Q: What surface of the target, the FAD assembly factor SdhE from Pseudomonadota, does this nanobody cover?

The target sequence is MTNNIEIRRRRLKYRTSHTGTKETDILLGSFVEVFIESLDESEIQDFEDLLSIGNDPLVFNWIVSRESAPKEFDTPLLKKIQNHVVERDIL

The starting nanobody is QVQLQESGGGLVQAGGSLRLSCAASGSSIDDYVMGWYRQAPGKQRELVAVILNVIIKYADSVKGRFTISRDNAKNTVYLQMDSLRPEDTAVYYCNARDLRDLSLRYWGQGTQVTVSS

Structure prediction before any mutation:
């Protein structure tokens, strides 16, 4: 049987490498490479919601903290992505 | 691509202060995660601090003593180092990690900081 959350993980891997602007795909792709298997269902949902906006330049600006995300998108998942971008060399 | 030039290193007594500068040219620092790293003789290079817009992170060993900041008008990143200890002795490197291509990293030549007791 196909696991629902595993289908959602595969879709997220595809969406973060095949849509949007190049710089957004690079940031989100690097995050997915490290974290996708450890995200829980709530984090998967938050990620799907973020990508459903369909405005990659806006999402990029939230990820790099050039603009504040609205409350509905300022989730623990977004914070995890932001920290990944900043902390790649730390780990 | 960005070019980085550190300055402000030198000899200082324990308990003293120094301010390092990293002047960037060729690109705006807004396009990078900017950071300071250090390497003491015989040791691995270690992170000191990083800044990306309002997000700032520090190594535990320097929290409360060091402050990273930036001046976009001068395209420069600073490291204010207070309450210096002999173990802070190292070559300090400025680093820029490209937000548009995360595989691209740029390093300055380094500036020596020596803390005497």
């Amino acid at each position: 049987m196909t696991n629902n959350i595993e289908i959602r993980r595969r879709r997220l891997k595809y969406r973060t490498s095949h849509t949007g602007t190049k710089e957004t795909d690079i940031l989100l792709g690097s995050f997915v490479e490290v974290f996708i298997e450890s995200l829980d269902e709530s984090e998967i949902q938050d990620f799907e919601d973020l990508l459903s906006i369909g405005n990659d330049p806006l999402v990029f600006n939230w990820i790099v903290s050039r603009e504040s995300a609205p409350k509905e998108f300022d989730t623990p998942l977004l914070k995890k992505i932001q920290n990944h971008v900043v902390e790649r060399d730390i780990l | 691509q960005v070019q980085l030039q550190e300055s402000g290193g030198g000899l200082v007594q324990a308990g003293g202060s120094l301010r390092l500068s990293c002047a960037a040219s060729g690109s705006s620092i807004d396009d990078y995660v900017m950071g300071w790293y250090r390497q003491a003789p015989g040791k691995q290079r270690e992170l000191v601090a990083v800044i990306l817009n309002v997000i700032i992170k520090y190594a535990d060993s320097v929290k409360g003593r060091f402050t990273i900041s930036r001046d976009n008008a001068k395209n420069t990143v600073y490291l204010q180092m207070d309450s210096l200890r002999p173990e802070d002795t190292a070559v300090y490197y400025c680093n820029a990690r490209d937000l548009r291509d995360l595989s691209l990293r740029y390093w300055g030549q380094g500036t020596q900081v020596t803390v005497s007791s």

A: It covers a helical patch at target E23, I26 and L27, the stretch from V64 to R66, and the helix from Q82 to E87 with the tail that follows. Numbering runs sequentially along each chain, without an antibody scheme. All structures and outcomes here come from computation, and none reflects a measured affinity.

Q: What does K57I do in CDR2?

A: It is predicted to bind more weakly. Binder K57 forms a hydrogen bond with target N83 and a salt bridge with E87. Isoleucine can do neither, which may explain the result, though the variant has no reliable pose to inspect. The starting nanobody remains the working design.

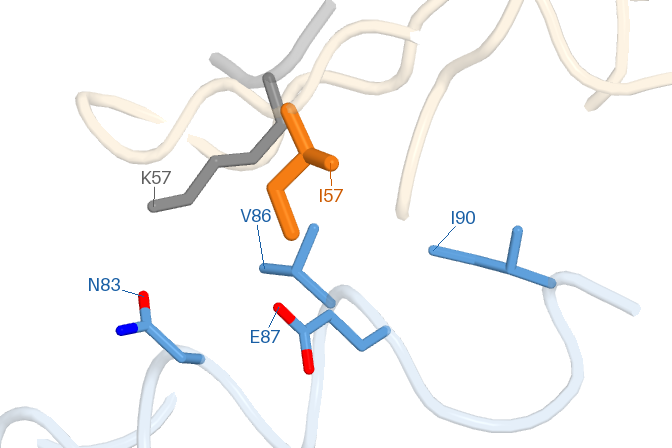
K57I is shown near target N83, V86, E87 and I90, with the old side chain gray, the new one orange and target residues blue. The close-ups each come from a single predicted structure, whose polar contacts are dashed; only those that persist from model to model count as bonds in the text.

Q: And L102Q, in CDR3?

A: That gives a predicted gain. The leucine lies against target I26, L27 and R88, whereas glutamine leaves the first two and hydrogen-bonds to R88, plausibly a better match for this polar neighbor. Binder Y37 and R97 lose a hydrogen bond and a salt bridge, respectively, to target D89. In exchange, R97 bonds to the R88 backbone, and binder Y37 and R45 reach target L91. This becomes the working design.

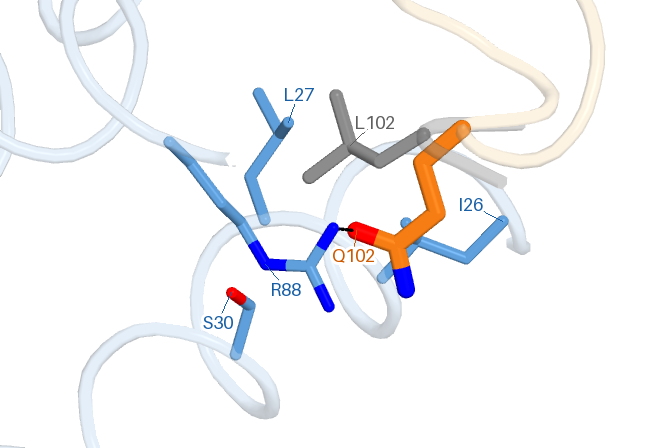
L102Q is shown with target I26, L27, S30 and R88.

Q: How does D30S/K57N/Q102L fare?

A: It is predicted to bind much more weakly, and its placement is uncertain. Binder D30 in CDR1 holds target R66 through a backbone hydrogen bond, which serine could in principle keep. The other edits remove the charge facing target E87 and the amide that bonds to R88, but their shares of the loss cannot be separated.

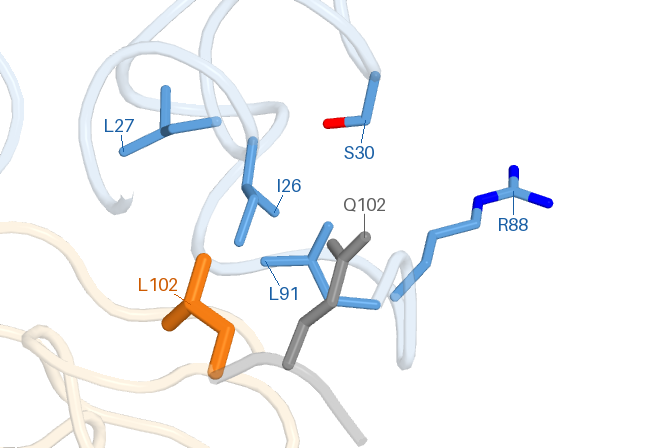
Q102L appears beside target I26, L27, R88 and L91.

Q: What about V50F in CDR2?

A: The predicted loss is large. Binder V50 rests against target V86, a compact hydrophobic pairing. No trustworthy pose emerges with phenylalanine, so crowding by the ring is only an inference.

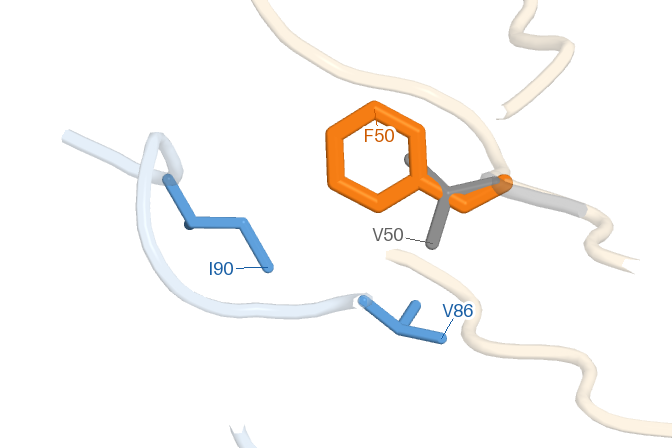
V50F is drawn with target V86 and I90.

Q: What happens with D31E/K57F/L99I?

A: Predicted binding is far weaker, with no dependable docking. The edits lengthen the CDR1 acid that pairs with target R66, remove the lysine opposite E87, and reshape the CDR3 side chain touching V64. The lysine is a suspect given K57I, but any of these could contribute.

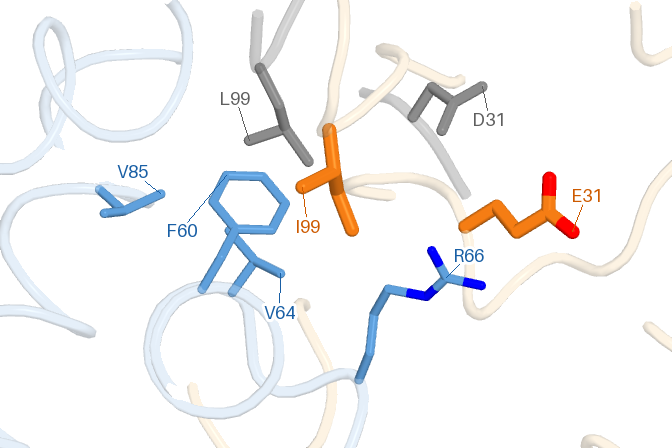
L99I and D31E are shown with target F60, V64, R66 and V85.

Q: What does I55V do in CDR2?

A: Predicted binding is essentially unchanged. Binder I55 touches target S65, Q82 and V86, while the shorter valine keeps only V86, suggesting that the extra reach adds little. The working design keeps its isoleucine.

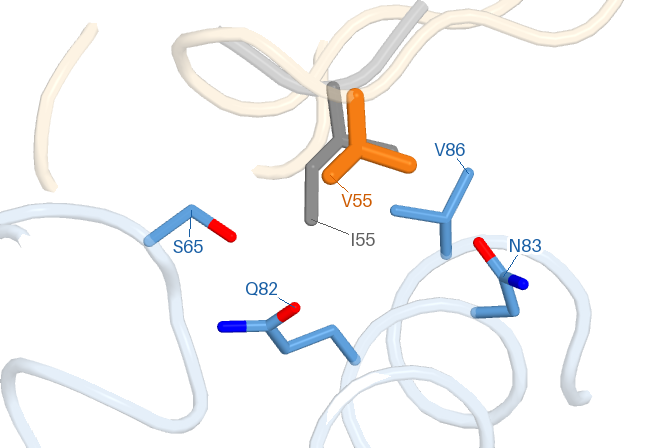
I55V is shown near target S65, Q82, N83 and V86.

Q: How about D31E/V33S/R100Y?

A: This variant is predicted to bind far more weakly. In the working design, binder D31 pairs with target R66, V33 in CDR1 only grazes V85 and V86, and R100 in CDR3 just brushes E23 and I26. With the latter contacts so light and no credible new pose, the contacts do not explain the size of the loss.

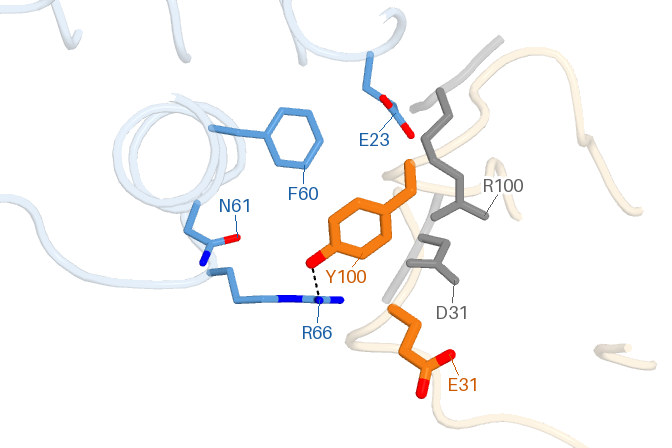
R100Y and D31E appear with target E23, F60, N61 and R66.

Q: And D31E/N53S/R97K?

A: A large predicted loss follows, and the pose is unresolved. Binder N53 in CDR2 hydrogen-bonds to the backbone of target V64, and R97 in CDR3 to that of V85, V86 and R88. Serine is shorter than asparagine, and lysine lacks arginine's broad array of donors, so both could disturb these bonds. D31E accompanies them, so no single cause is established.

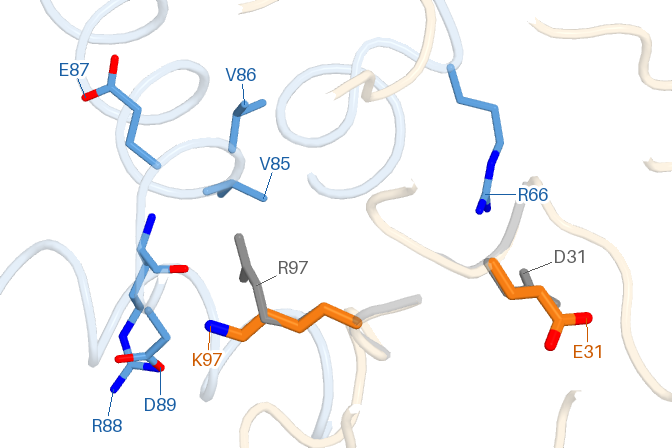
R97K and D31E are laid onto the earlier design's pose, near target R66, V85, V86 and R88.

Q: What does L52I do in CDR2?

A: It is predicted to bind much more weakly. Binder L52 nestles against target V64 and V86. Isoleucine is the same size but branches nearer the backbone, so shape probably matters here, although the model cannot place the variant with confidence.

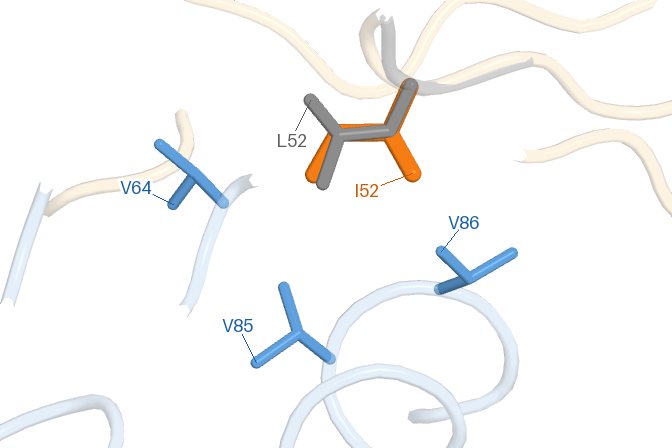
L52I is laid onto the earlier design's pose, beside target V64, V85 and V86.

Q: What comes of N53K/R97E/Q102E?

A: The result is a large predicted loss, without a settled pose. Binder N53, R97 and Q102 all make hydrogen bonds to the target. Glutamate at 97 cannot donate to backbone carbonyls and would sit near acidic target D89, while lysine at 53 brings positive charge toward R66. Either could outweigh any attraction between binder E102 and target R88.

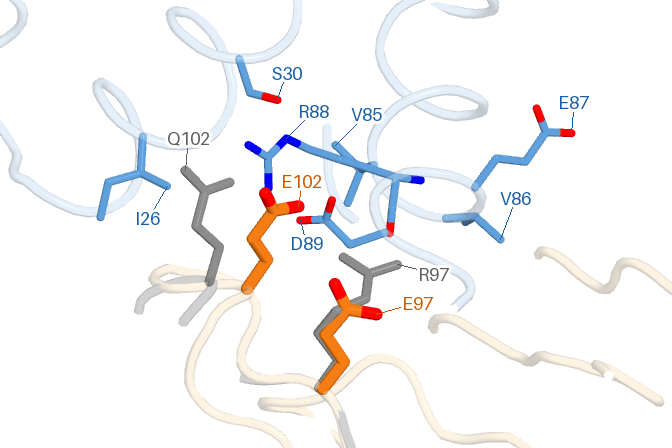
R97E and Q102E are laid onto the earlier design's pose, with target V85, V86, R88 and D89.

Q: How does V33F/L99F/R105D turn out?

A: Binding is predicted to be far weaker. Rings replace binder V33, near target V85 and V86, and binder L99, against V64. In CDR3, an acid replaces the arginine that bonds to the backbone of target D89. Crowding and charge repulsion are both plausible, but no reliable structure distinguishes them.

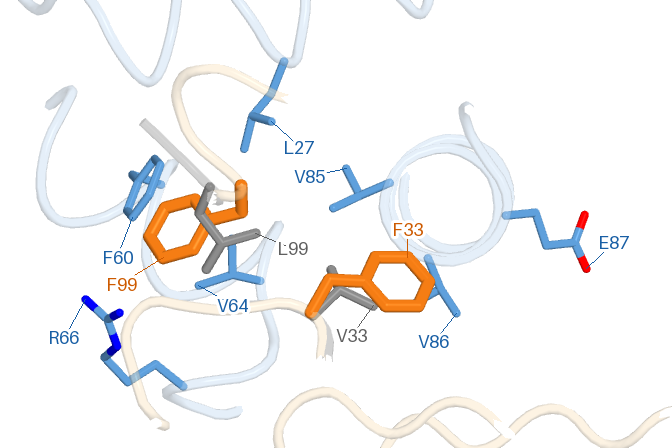
L99F and V33F are laid onto the earlier design's pose, near target L27, F60, V64 and V86.

Q: What about V33I/I55N/R100L?

A: It is predicted to bind much more tightly. Binder L100 settles against target E23, I26 and L27, where arginine made only glancing contact, and leucine plausibly suits this largely hydrophobic patch. Binder N55 gives up touching target S65 but keeps V86 and hydrogen-bonds to the Q82 backbone. Binder I33, like the valine, only skims V85 and V86.

Elsewhere, binder V50 and R97 reach target I90 and N53 reaches R66, while D30 and D31 lose their bonds to R66 and Y37 leaves L91. This variant alone cannot apportion the credit. All three edits enter the working design.

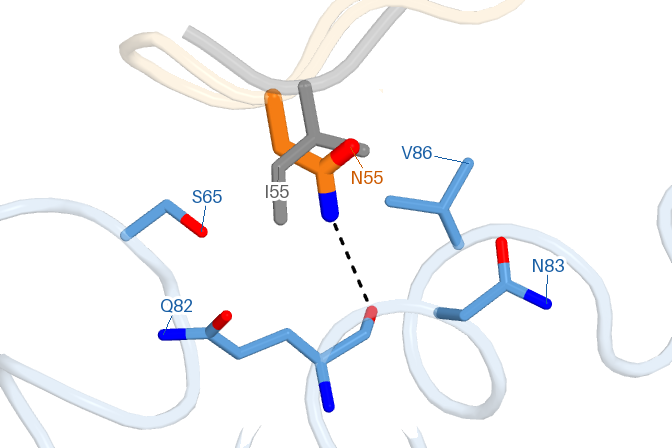
I55N is shown with target S65, Q82, N83 and V86.

Q: What does L52V/K57F/L100R do?

A: It brings a large predicted loss and no convincing pose. The edits shorten the leucine against target V64 and V86, remove the salt bridge to E87, and return a charge to the I26 and L27 patch. Valine branches early, as isoleucine does, which fits the L52I result without isolating it as the cause.

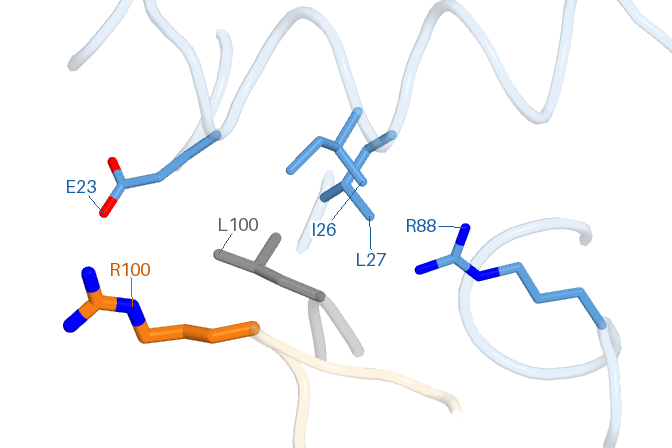
L100R is laid onto the earlier design's pose, beside target E23, I26, L27 and R88.

Q: And N55I/K57N/R105E?

A: This one is predicted to bind far more weakly. Binder I55 touches target S65, Q82 and V86 but lacks the Q82 backbone bond. Binder N57 hydrogen-bonds to target E87 without the charge pairing, and E105 has no lasting contact where arginine held the D89 backbone.

Binder Y37 and R97 also lose bonds to the backbone of target I90 and V86, respectively. Binder D30 and D31 regain target R66, and L52 gains a backbone bond to S65, but these apparently do not compensate.

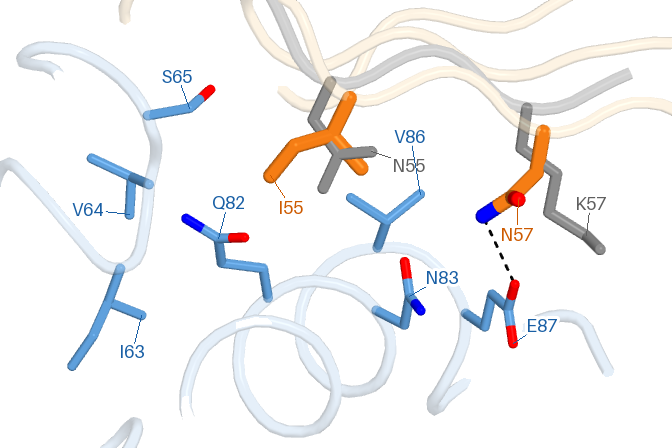
N55I and K57N are drawn with target S65, Q82, N83, V86 and E87.

Q: What does L100R do by itself?

A: It gives a predicted loss. Binder R100 forms a salt bridge with target E23 but abandons the leucine's contacts with I26 and L27. New contacts from binder Y37 to target L91 and from R105 to D89 do not rescue it. This isolates a preference for leucine, probably because covering the hydrophobic patch is worth more than the charge pair.

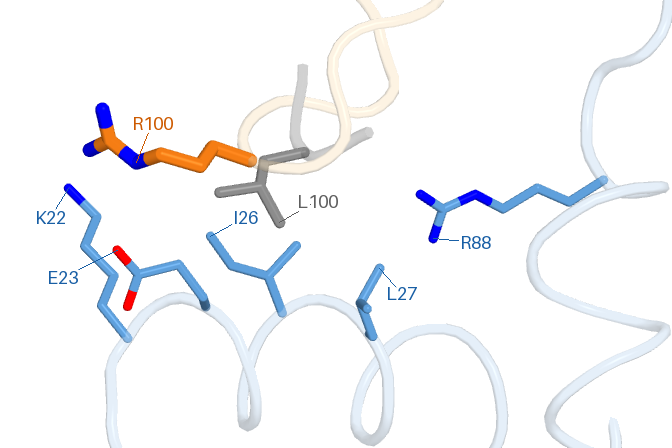
L100R is shown with target K22, E23, I26, L27 and R88.

Q: How does N53Y/N55W/R105V fare?

A: Predicted binding is much weaker, and the nanobody adopts a different pose. The backbone bonds to target V64, Q82 and D89 made by the original residues are gone. Binder Y53 now touches target I53 and hydrogen-bonds to target N55, binder W55 lies against target D49, S52, I53, E72 and F73, and binder V105 finds no stable partner. The rings may be too bulky for the original site.

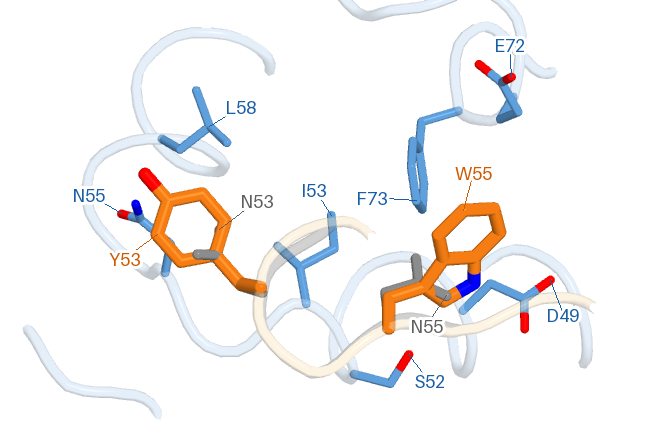
N55W and N53Y are shown with the old binder laid onto the new pose, near target D49, I53, N55 and F73.

Q: Which design comes out best overall?

A: The one carrying V33I/I55N/R100L/L102Q. It is predicted to bind much more tightly than the start, with moderate confidence in the modelled interface.

Its sequence is QVQLQESGGGLVQAGGSLRLSCAASGSSIDDYIMGWYRQAPGKQRELVAVILNVNIKYADSVKGRFTISRDNAKNTVYLQMDSLRPEDTAVYYCNARDLLDQSLRYWGQGTQVTVSS

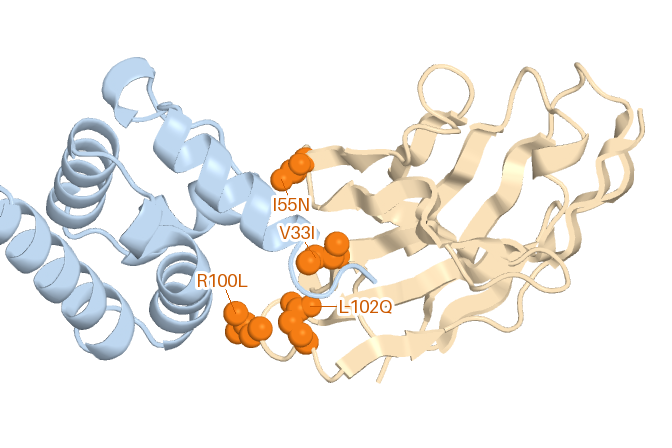
The whole final complex is shown with the target pale blue, the binder pale orange, and side chains that differ from the start as orange spheres.

Q: What does this target want from a binder?

A: The predictions favor closely fitting aliphatic side chains over its hydrophobic surface: binder V50 against target V86 and I90, L52 against V64 and V86, and L100 over I26 and L27. Around these, they favor binder K57 opposite target E87 and glutamine at 102 beside R88. Single edits support each of these choices.

The best design also has binder L99 against target V64 and hydrogen bonds to the target backbone, from binder Y37 to I90, N53 to V64, N55 to Q82, R97 to V86 and R88, and R105 to D89. These are worth keeping, though their individual value is not isolated. The CDR1 bonds to target R66 appear dispensable.

The predictions argue against phenylalanine at binder position 50, early branching at 52, removing the charge at 57 and arginine at 100. More tentatively, from combined edits, they disfavor acids at 97 and 105 and large rings at 33, 53, 55 and 99.